Designing a nanobody against a bacterial multi-ubiquitin domain protein

The target was a bacterial multi-ubiquitin domain-containing protein, possibly just one domain of it. The site comprised a helix, the loop following it and neighbouring strands. The binder was a 116-residue nanobody, numbered sequentially rather than by an antibody scheme. All structures and binding effects here were computed, not observed.

Target sequence: MTIVVNGREKTVTGKELSFAQLVALAFDTPPTGENIVFTITYRRGQGEKPEGSLVEGETVKIKKGMIFNVTATDKS

Starting nanobody: QVQLVESGGGLVQPRGSLRLSCAASGFTLYDYRVSWYRQAPGKEREMVSTIVLVVDETNYSDSVKGRFTISRDNAKNTVYLHMNSLKPEDTAVYYCNAWNSPLNPWGQGTQVTVSS

The nanobody initially used all three binding loops. In CDR1, Asp31 and Arg33 supplied hydrogen bonds. In CDR2, three valines gathered around the target's Leu25, while Glu57 paired with the target's Lys10. In CDR3, Trp99 rested on a nonpolar patch. Each candidate carried replacements in the current lead, initially this nanobody, and only predicted improvements were carried forward.

The p.Arg33Ile mutant was expected to bind less avidly than the starting design. Arg33 had hydrogen-bonded to the backbone of the target's Phe27 and touched its Pro30. Isoleucine has no side-chain donor, which may explain the setback, although the mutant could not be placed reliably.

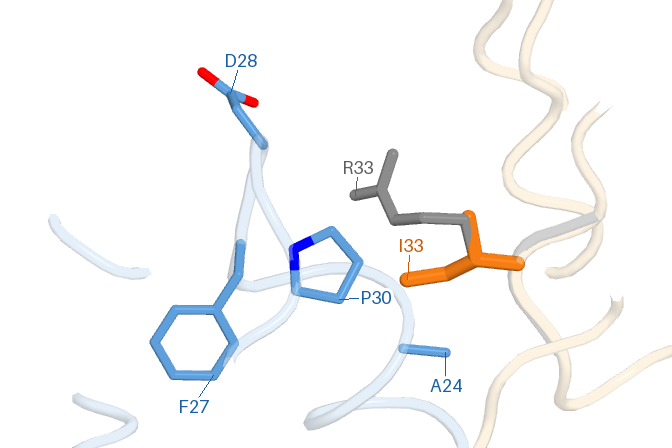
The p.Arg33Ile variant laid onto the earlier pose near target Ala24, Phe27, Asp28 and Pro30, with the old side chain gray, the new orange and target residues blue. In every panel, a dashed line is a polar contact in that particular model; some don't hold up in repeat predictions, and the text doesn't count them.

In the computational screen, p.Asn100Arg was predicted to weaken binding. Asn100, in CDR3, had lain against the target's helical Ala20 and hydrogen-bonded to its backbone. No dependable pose emerged with arginine, which was perhaps too long for such a close approach.

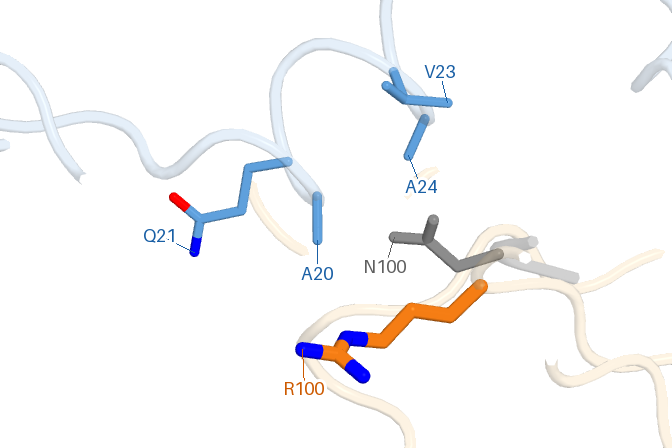
The p.Asn100Arg replacement near target Ala20, Gln21, Val23 and Ala24.

With p.Val55Ile+p.Trp99Phe, the binder was modelled as binding much more strongly, and it became the current lead. Ile55 kept valine's contacts with the target's Val12 and Leu25, and Phe99 kept tryptophan's with Val23, Pro30, Pro31 and Phe38. The binder's Arg33 and Val52 reached the target's Ala24, though Ser101 left the target's Phe38 and Glu57 neared its similarly charged Asp28. The resized side chains may have seated better, but neither could be credited alone.

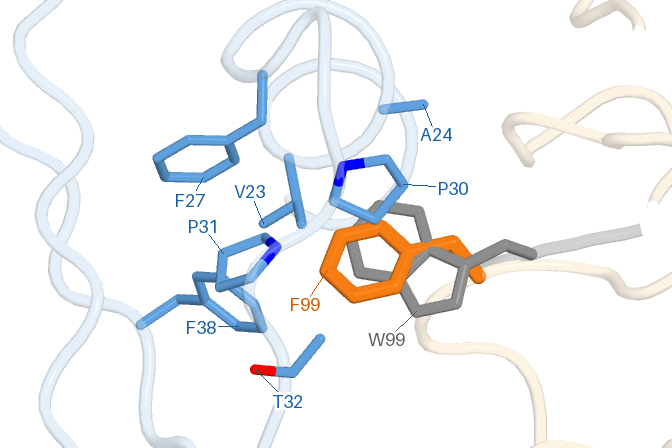
The p.Trp99Phe replacement among target Val23, Phe27, Pro30, Pro31 and Phe38.

The p.Asp31Lys mutant was expected to bind far less avidly than the current lead. Lysine still touched the target's Gln21 but lost aspartate's hydrogen bond to it. The binder's Val52 also parted from the target's Leu25, and Val54 from Gln21, suggesting that the short acceptor had helped position the neighbouring loop.

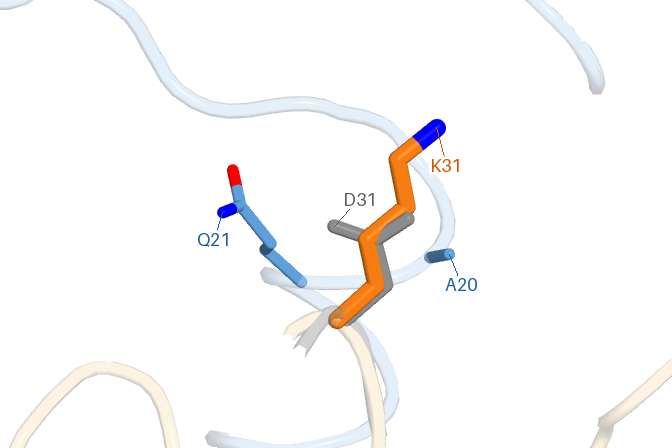
The p.Asp31Lys replacement beside target Ala20 and Gln21.

The screen predicted that p.Val52Pro would greatly weaken binding. Val52 had nestled against the target's Ala24 and Leu25, whereas the proline variant had no trustworthy placement. Proline is also nonpolar, but its ring constrains the backbone and may have distorted CDR2.

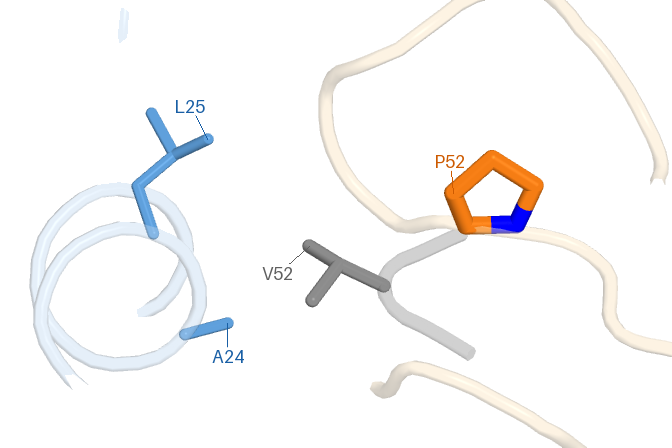
The p.Val52Pro replacement facing target Ala24 and Leu25.

With p.Val52Ser, modelled binding was also much weaker, and the pose again uncertain. Serine is small and polar, a poor substitute against the target's Ala24 and Leu25. Together, the two results suggested that valine's branched, nonpolar shape mattered here.

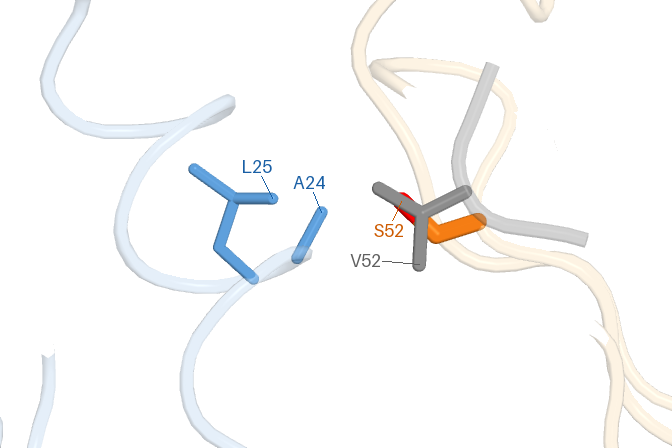
The p.Val52Ser replacement facing target Ala24 and Leu25.

The p.Phe99Ile mutant was expected to bind far less avidly. Isoleucine retained the target's Pro30, Pro31 and Phe38 but lost Val23. Elsewhere, the binder's Val52 left the target's Leu25, while Asp31 gained a backbone-to-backbone hydrogen bond with the target's Gln21. The interface may have shifted unfavorably, and hydrophobicity alone was apparently insufficient at this position.

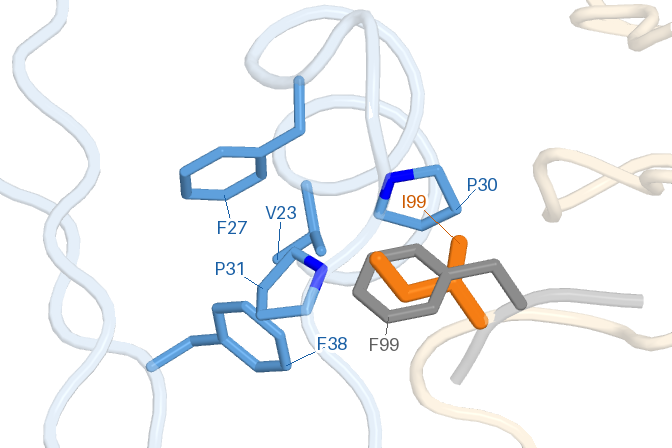
The p.Phe99Ile replacement among target Val23, Phe27, Pro30, Pro31 and Phe38.

In the screen, p.Glu57Trp was predicted to weaken binding sharply. Glu57 had formed a salt bridge with the target's Lys10, despite lying near its acidic Asp28. Tryptophan could not be docked convincingly, and the lost charge pair or added bulk probably outweighed any relief from repulsion.

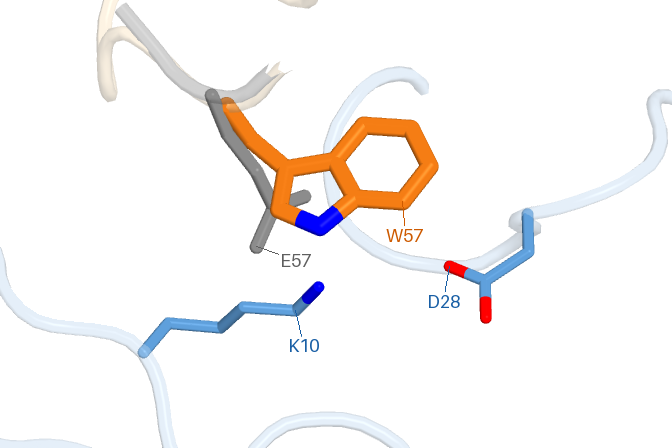
The p.Glu57Trp variant laid onto the earlier pose near target Lys10 and Asp28.

With p.Leu103Gly, the binder was modelled as binding more strongly and became the current lead. Neither leucine nor glycine at this CDR3 position touched the target consistently, so contacts did not explain the gain. Glycine's backbone freedom might have helped the loop settle.

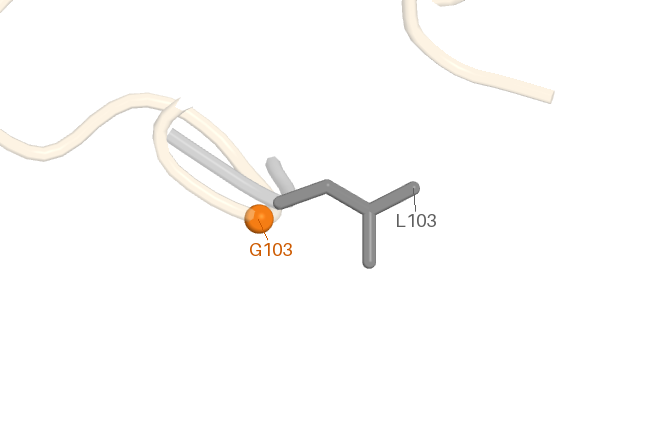
The p.Leu103Gly replacement, with no target residue close enough to be drawn.

The p.Ile55Leu+p.Phe99Val mutant was expected to bind far less avidly than this lead. Ile55 had touched the target's Val12 and Leu25, and Phe99 had spanned its Val23, Phe27, Pro30, Pro31 and Phe38. The mutant's placement was unreliable. Valine recalled the unfavorable isoleucine at 99, but leucine's different branching could also have contributed.

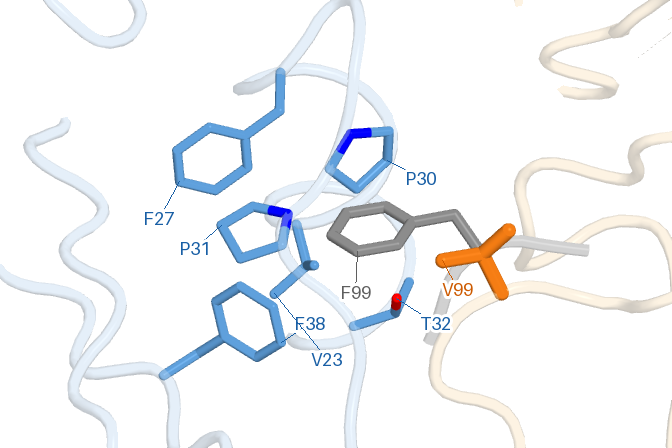
The p.Phe99Val replacement near target Val23, Phe27, Pro30, Pro31 and Phe38.

The screen predicted that p.Phe99Glu would leave binding roughly unchanged, so Phe99 stayed. Of the target's nonpolar patch, glutamate touched only Pro30, while the binder's Asn100 gained a hydrogen bond to the backbone of the target's Pro31. That bond may have compensated, but the contacts did not fully explain why glutamate fared better than isoleucine had. An aromatic ring was evidently not indispensable in the models.

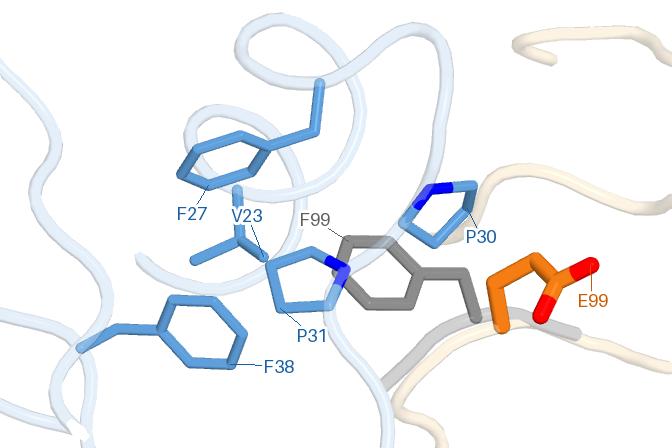
The p.Phe99Glu replacement near target Val23, Phe27, Pro30, Pro31 and Phe38.

With p.Ile55Pro, modelled binding was much weaker. Isoleucine had bridged the target's strand residue Val12 and helix residue Leu25, and no credible pose was found without it. Proline plausibly lacked the reach or bent CDR2 out of shape.

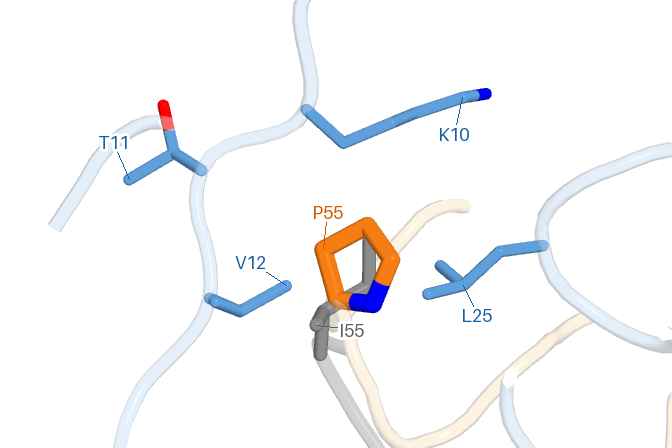
The p.Ile55Pro replacement near target Lys10, Thr11, Val12 and Leu25.

The p.Tyr32Leu mutant was expected to bind far less avidly. Tyr32, in CDR1, had leaned on the target's Ala20, while the leucine variant's position remained unresolved. Tyrosine lay between the hydrogen-bonding Asp31 and Arg33, so it may also have supported their arrangement.

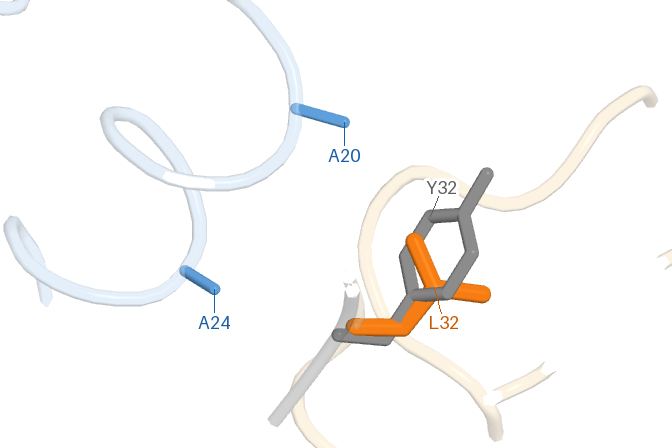
The p.Tyr32Leu replacement near target Ala20 and Ala24.

In the screen, p.Tyr32Phe+p.Phe99Asp was predicted to weaken binding greatly. Phe32 preserved the contact with the target's Ala20. Asp99, like glutamate, kept only the target's Pro30, and Asn100 again bonded to the Pro31 backbone. However, the binder's Arg33 lost its contact with the target's Ala24 and its salt bridge to Asp28, although Glu57 also moved clear of that acid. Either the missing hydroxyl or the short acidic side chain could have been responsible.

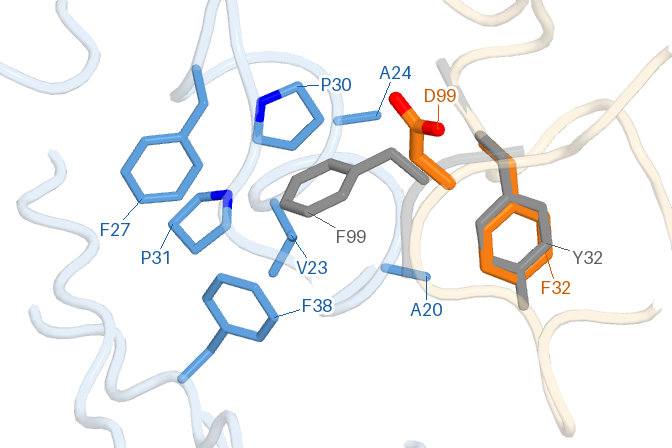
The p.Tyr32Phe+p.Phe99Asp replacements near target Ala20, Val23, Phe27, Pro30, Pro31 and Phe38.

With p.Tyr32Met, modelled binding was much weaker, and the complex too uncertain to interpret. Like leucine, flexible methionine offered neither ring nor hydroxyl beside the target's Ala20, suggesting that tyrosine provided more than a generic nonpolar surface.

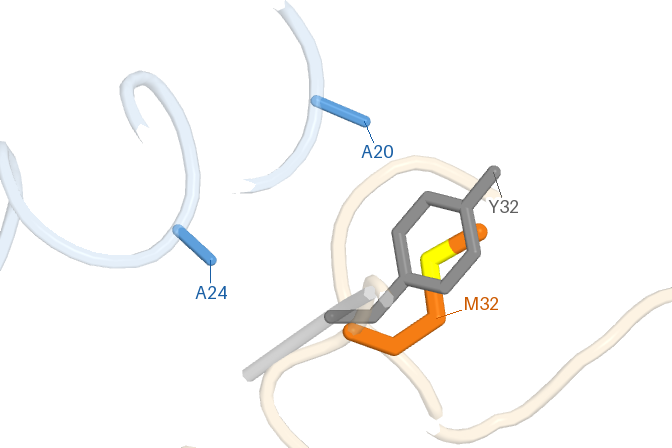
The p.Tyr32Met replacement near target Ala20 and Ala24.

The p.Tyr30Ser+p.Val54Ala mutant was expected to bind far less avidly. Tyr30, in CDR1, had only grazed the target's Gln21, and serine made no lasting contact. In CDR2, Ala54 still touched Gln21, as valine had. These modest changes did not account for so large a decline, and neither replacement was tested separately.

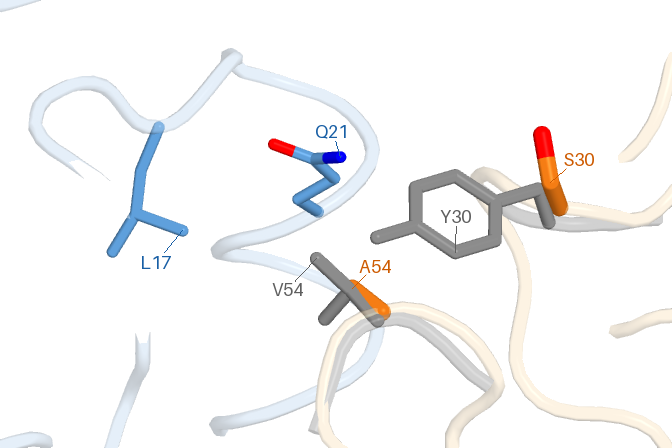
The p.Tyr30Ser+p.Val54Ala replacements near target Leu17 and Gln21.

The screen predicted that p.Pro102Arg would greatly strengthen binding, making this the current lead. Proline, in CDR3, had made no stable contact, whereas arginine formed a salt bridge with the target's Glu56. The binder's Arg33 also bonded to the target's Leu25 backbone, Val54 reached its Leu17, and Asn100 touched its Ala20. The binder's Tyr32 and Val52 left the target's Ala20 and Ala24 respectively, and Glu57 drew away from its Asp28. The new charge pair probably drove the gain, perhaps aided by this resettling.

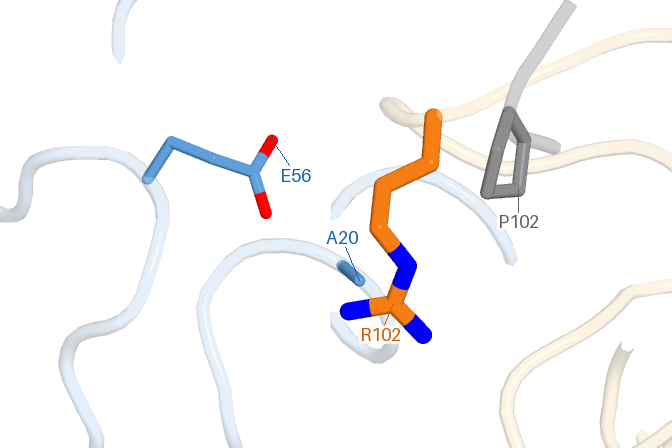
The p.Pro102Arg replacement near target Ala20 and Glu56.

With p.Arg33Ser+p.Ser101Val, modelled binding was much weaker. Despite sitting near the target's positive Lys10, Arg33 had hydrogen-bonded to its backbone at Ala24, Leu25 and Phe27 and paired with Asp28. Serine merely brushed Ala24. Val101 kept Ser101's contacts with the target's Phe19, Val23 and Phe38 and added Ala20, but touched Glu56 without serine's hydrogen bond. The binder's Val54 and Asn100 also lost the target's Leu17 and Ala20 respectively. Lost polar bonds seemed the likely cause, though the two replacements' shares were unknown.

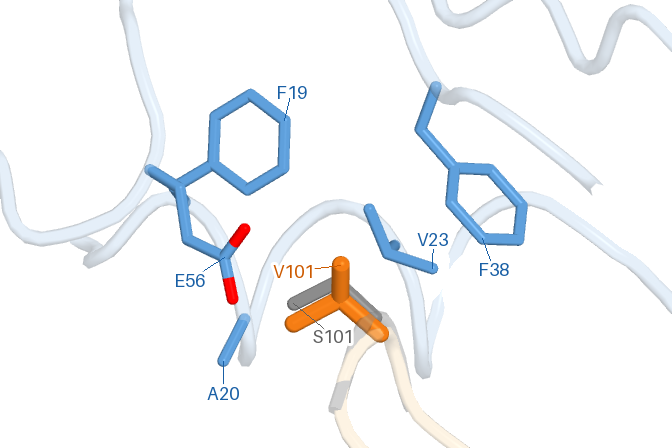
The p.Ser101Val replacement among target Phe19, Ala20, Val23, Phe38 and Glu56.

The best design overall carried p.Val55Ile+p.Trp99Phe+p.Pro102Arg+p.Leu103Gly. It was predicted to bind far more strongly than the starting nanobody, with a confidently modelled interface.

Final nanobody: QVQLVESGGGLVQPRGSLRLSCAASGFTLYDYRVSWYRQAPGKEREMVSTIVLVIDETNYSDSVKGRFTISRDNAKNTVYLHMNSLKPEDTAVYYCNAFNSRGNPWGQGTQVTVSS

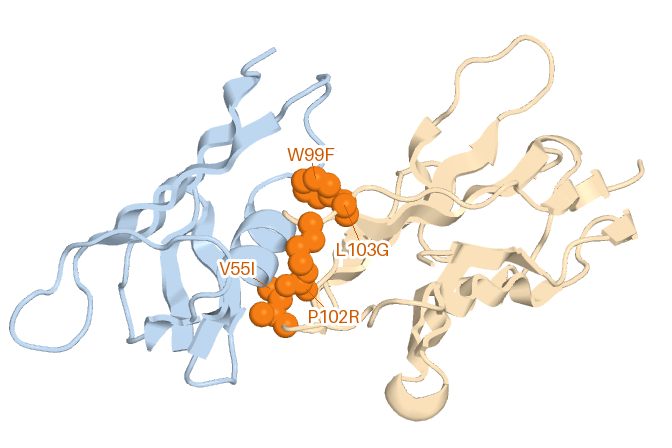
The whole final complex, with the target pale blue, the binder pale orange and side chains differing from the start as orange spheres.

The predictions favored a binder that covered two nonpolar patches and met the polar groups around them. Branched hydrophobic side chains, Val52 and Ile55, suited the target's Leu25 and Val12 patch. Phe99 covered the patch formed by the target's Val23, Phe27, Pro30, Pro31 and Phe38, although glutamate was a comparable alternative in an earlier lead. Around these, the models favored the binder's Arg33 for the target's exposed backbone and Asp28, Asp31 for its Gln21, Glu57 for its Lys10, and Arg102, accompanied by Ser101, for its Glu56. They also preferred tyrosine at binder position 32, asparagine at 100 and glycine at 103. They disfavored proline at 52 or 55, serine at 52, isoleucine at 99, arginine at 100, aliphatic replacements at 32, and giving up the hydrogen bonds or charge pairing at 31, 33 and 57.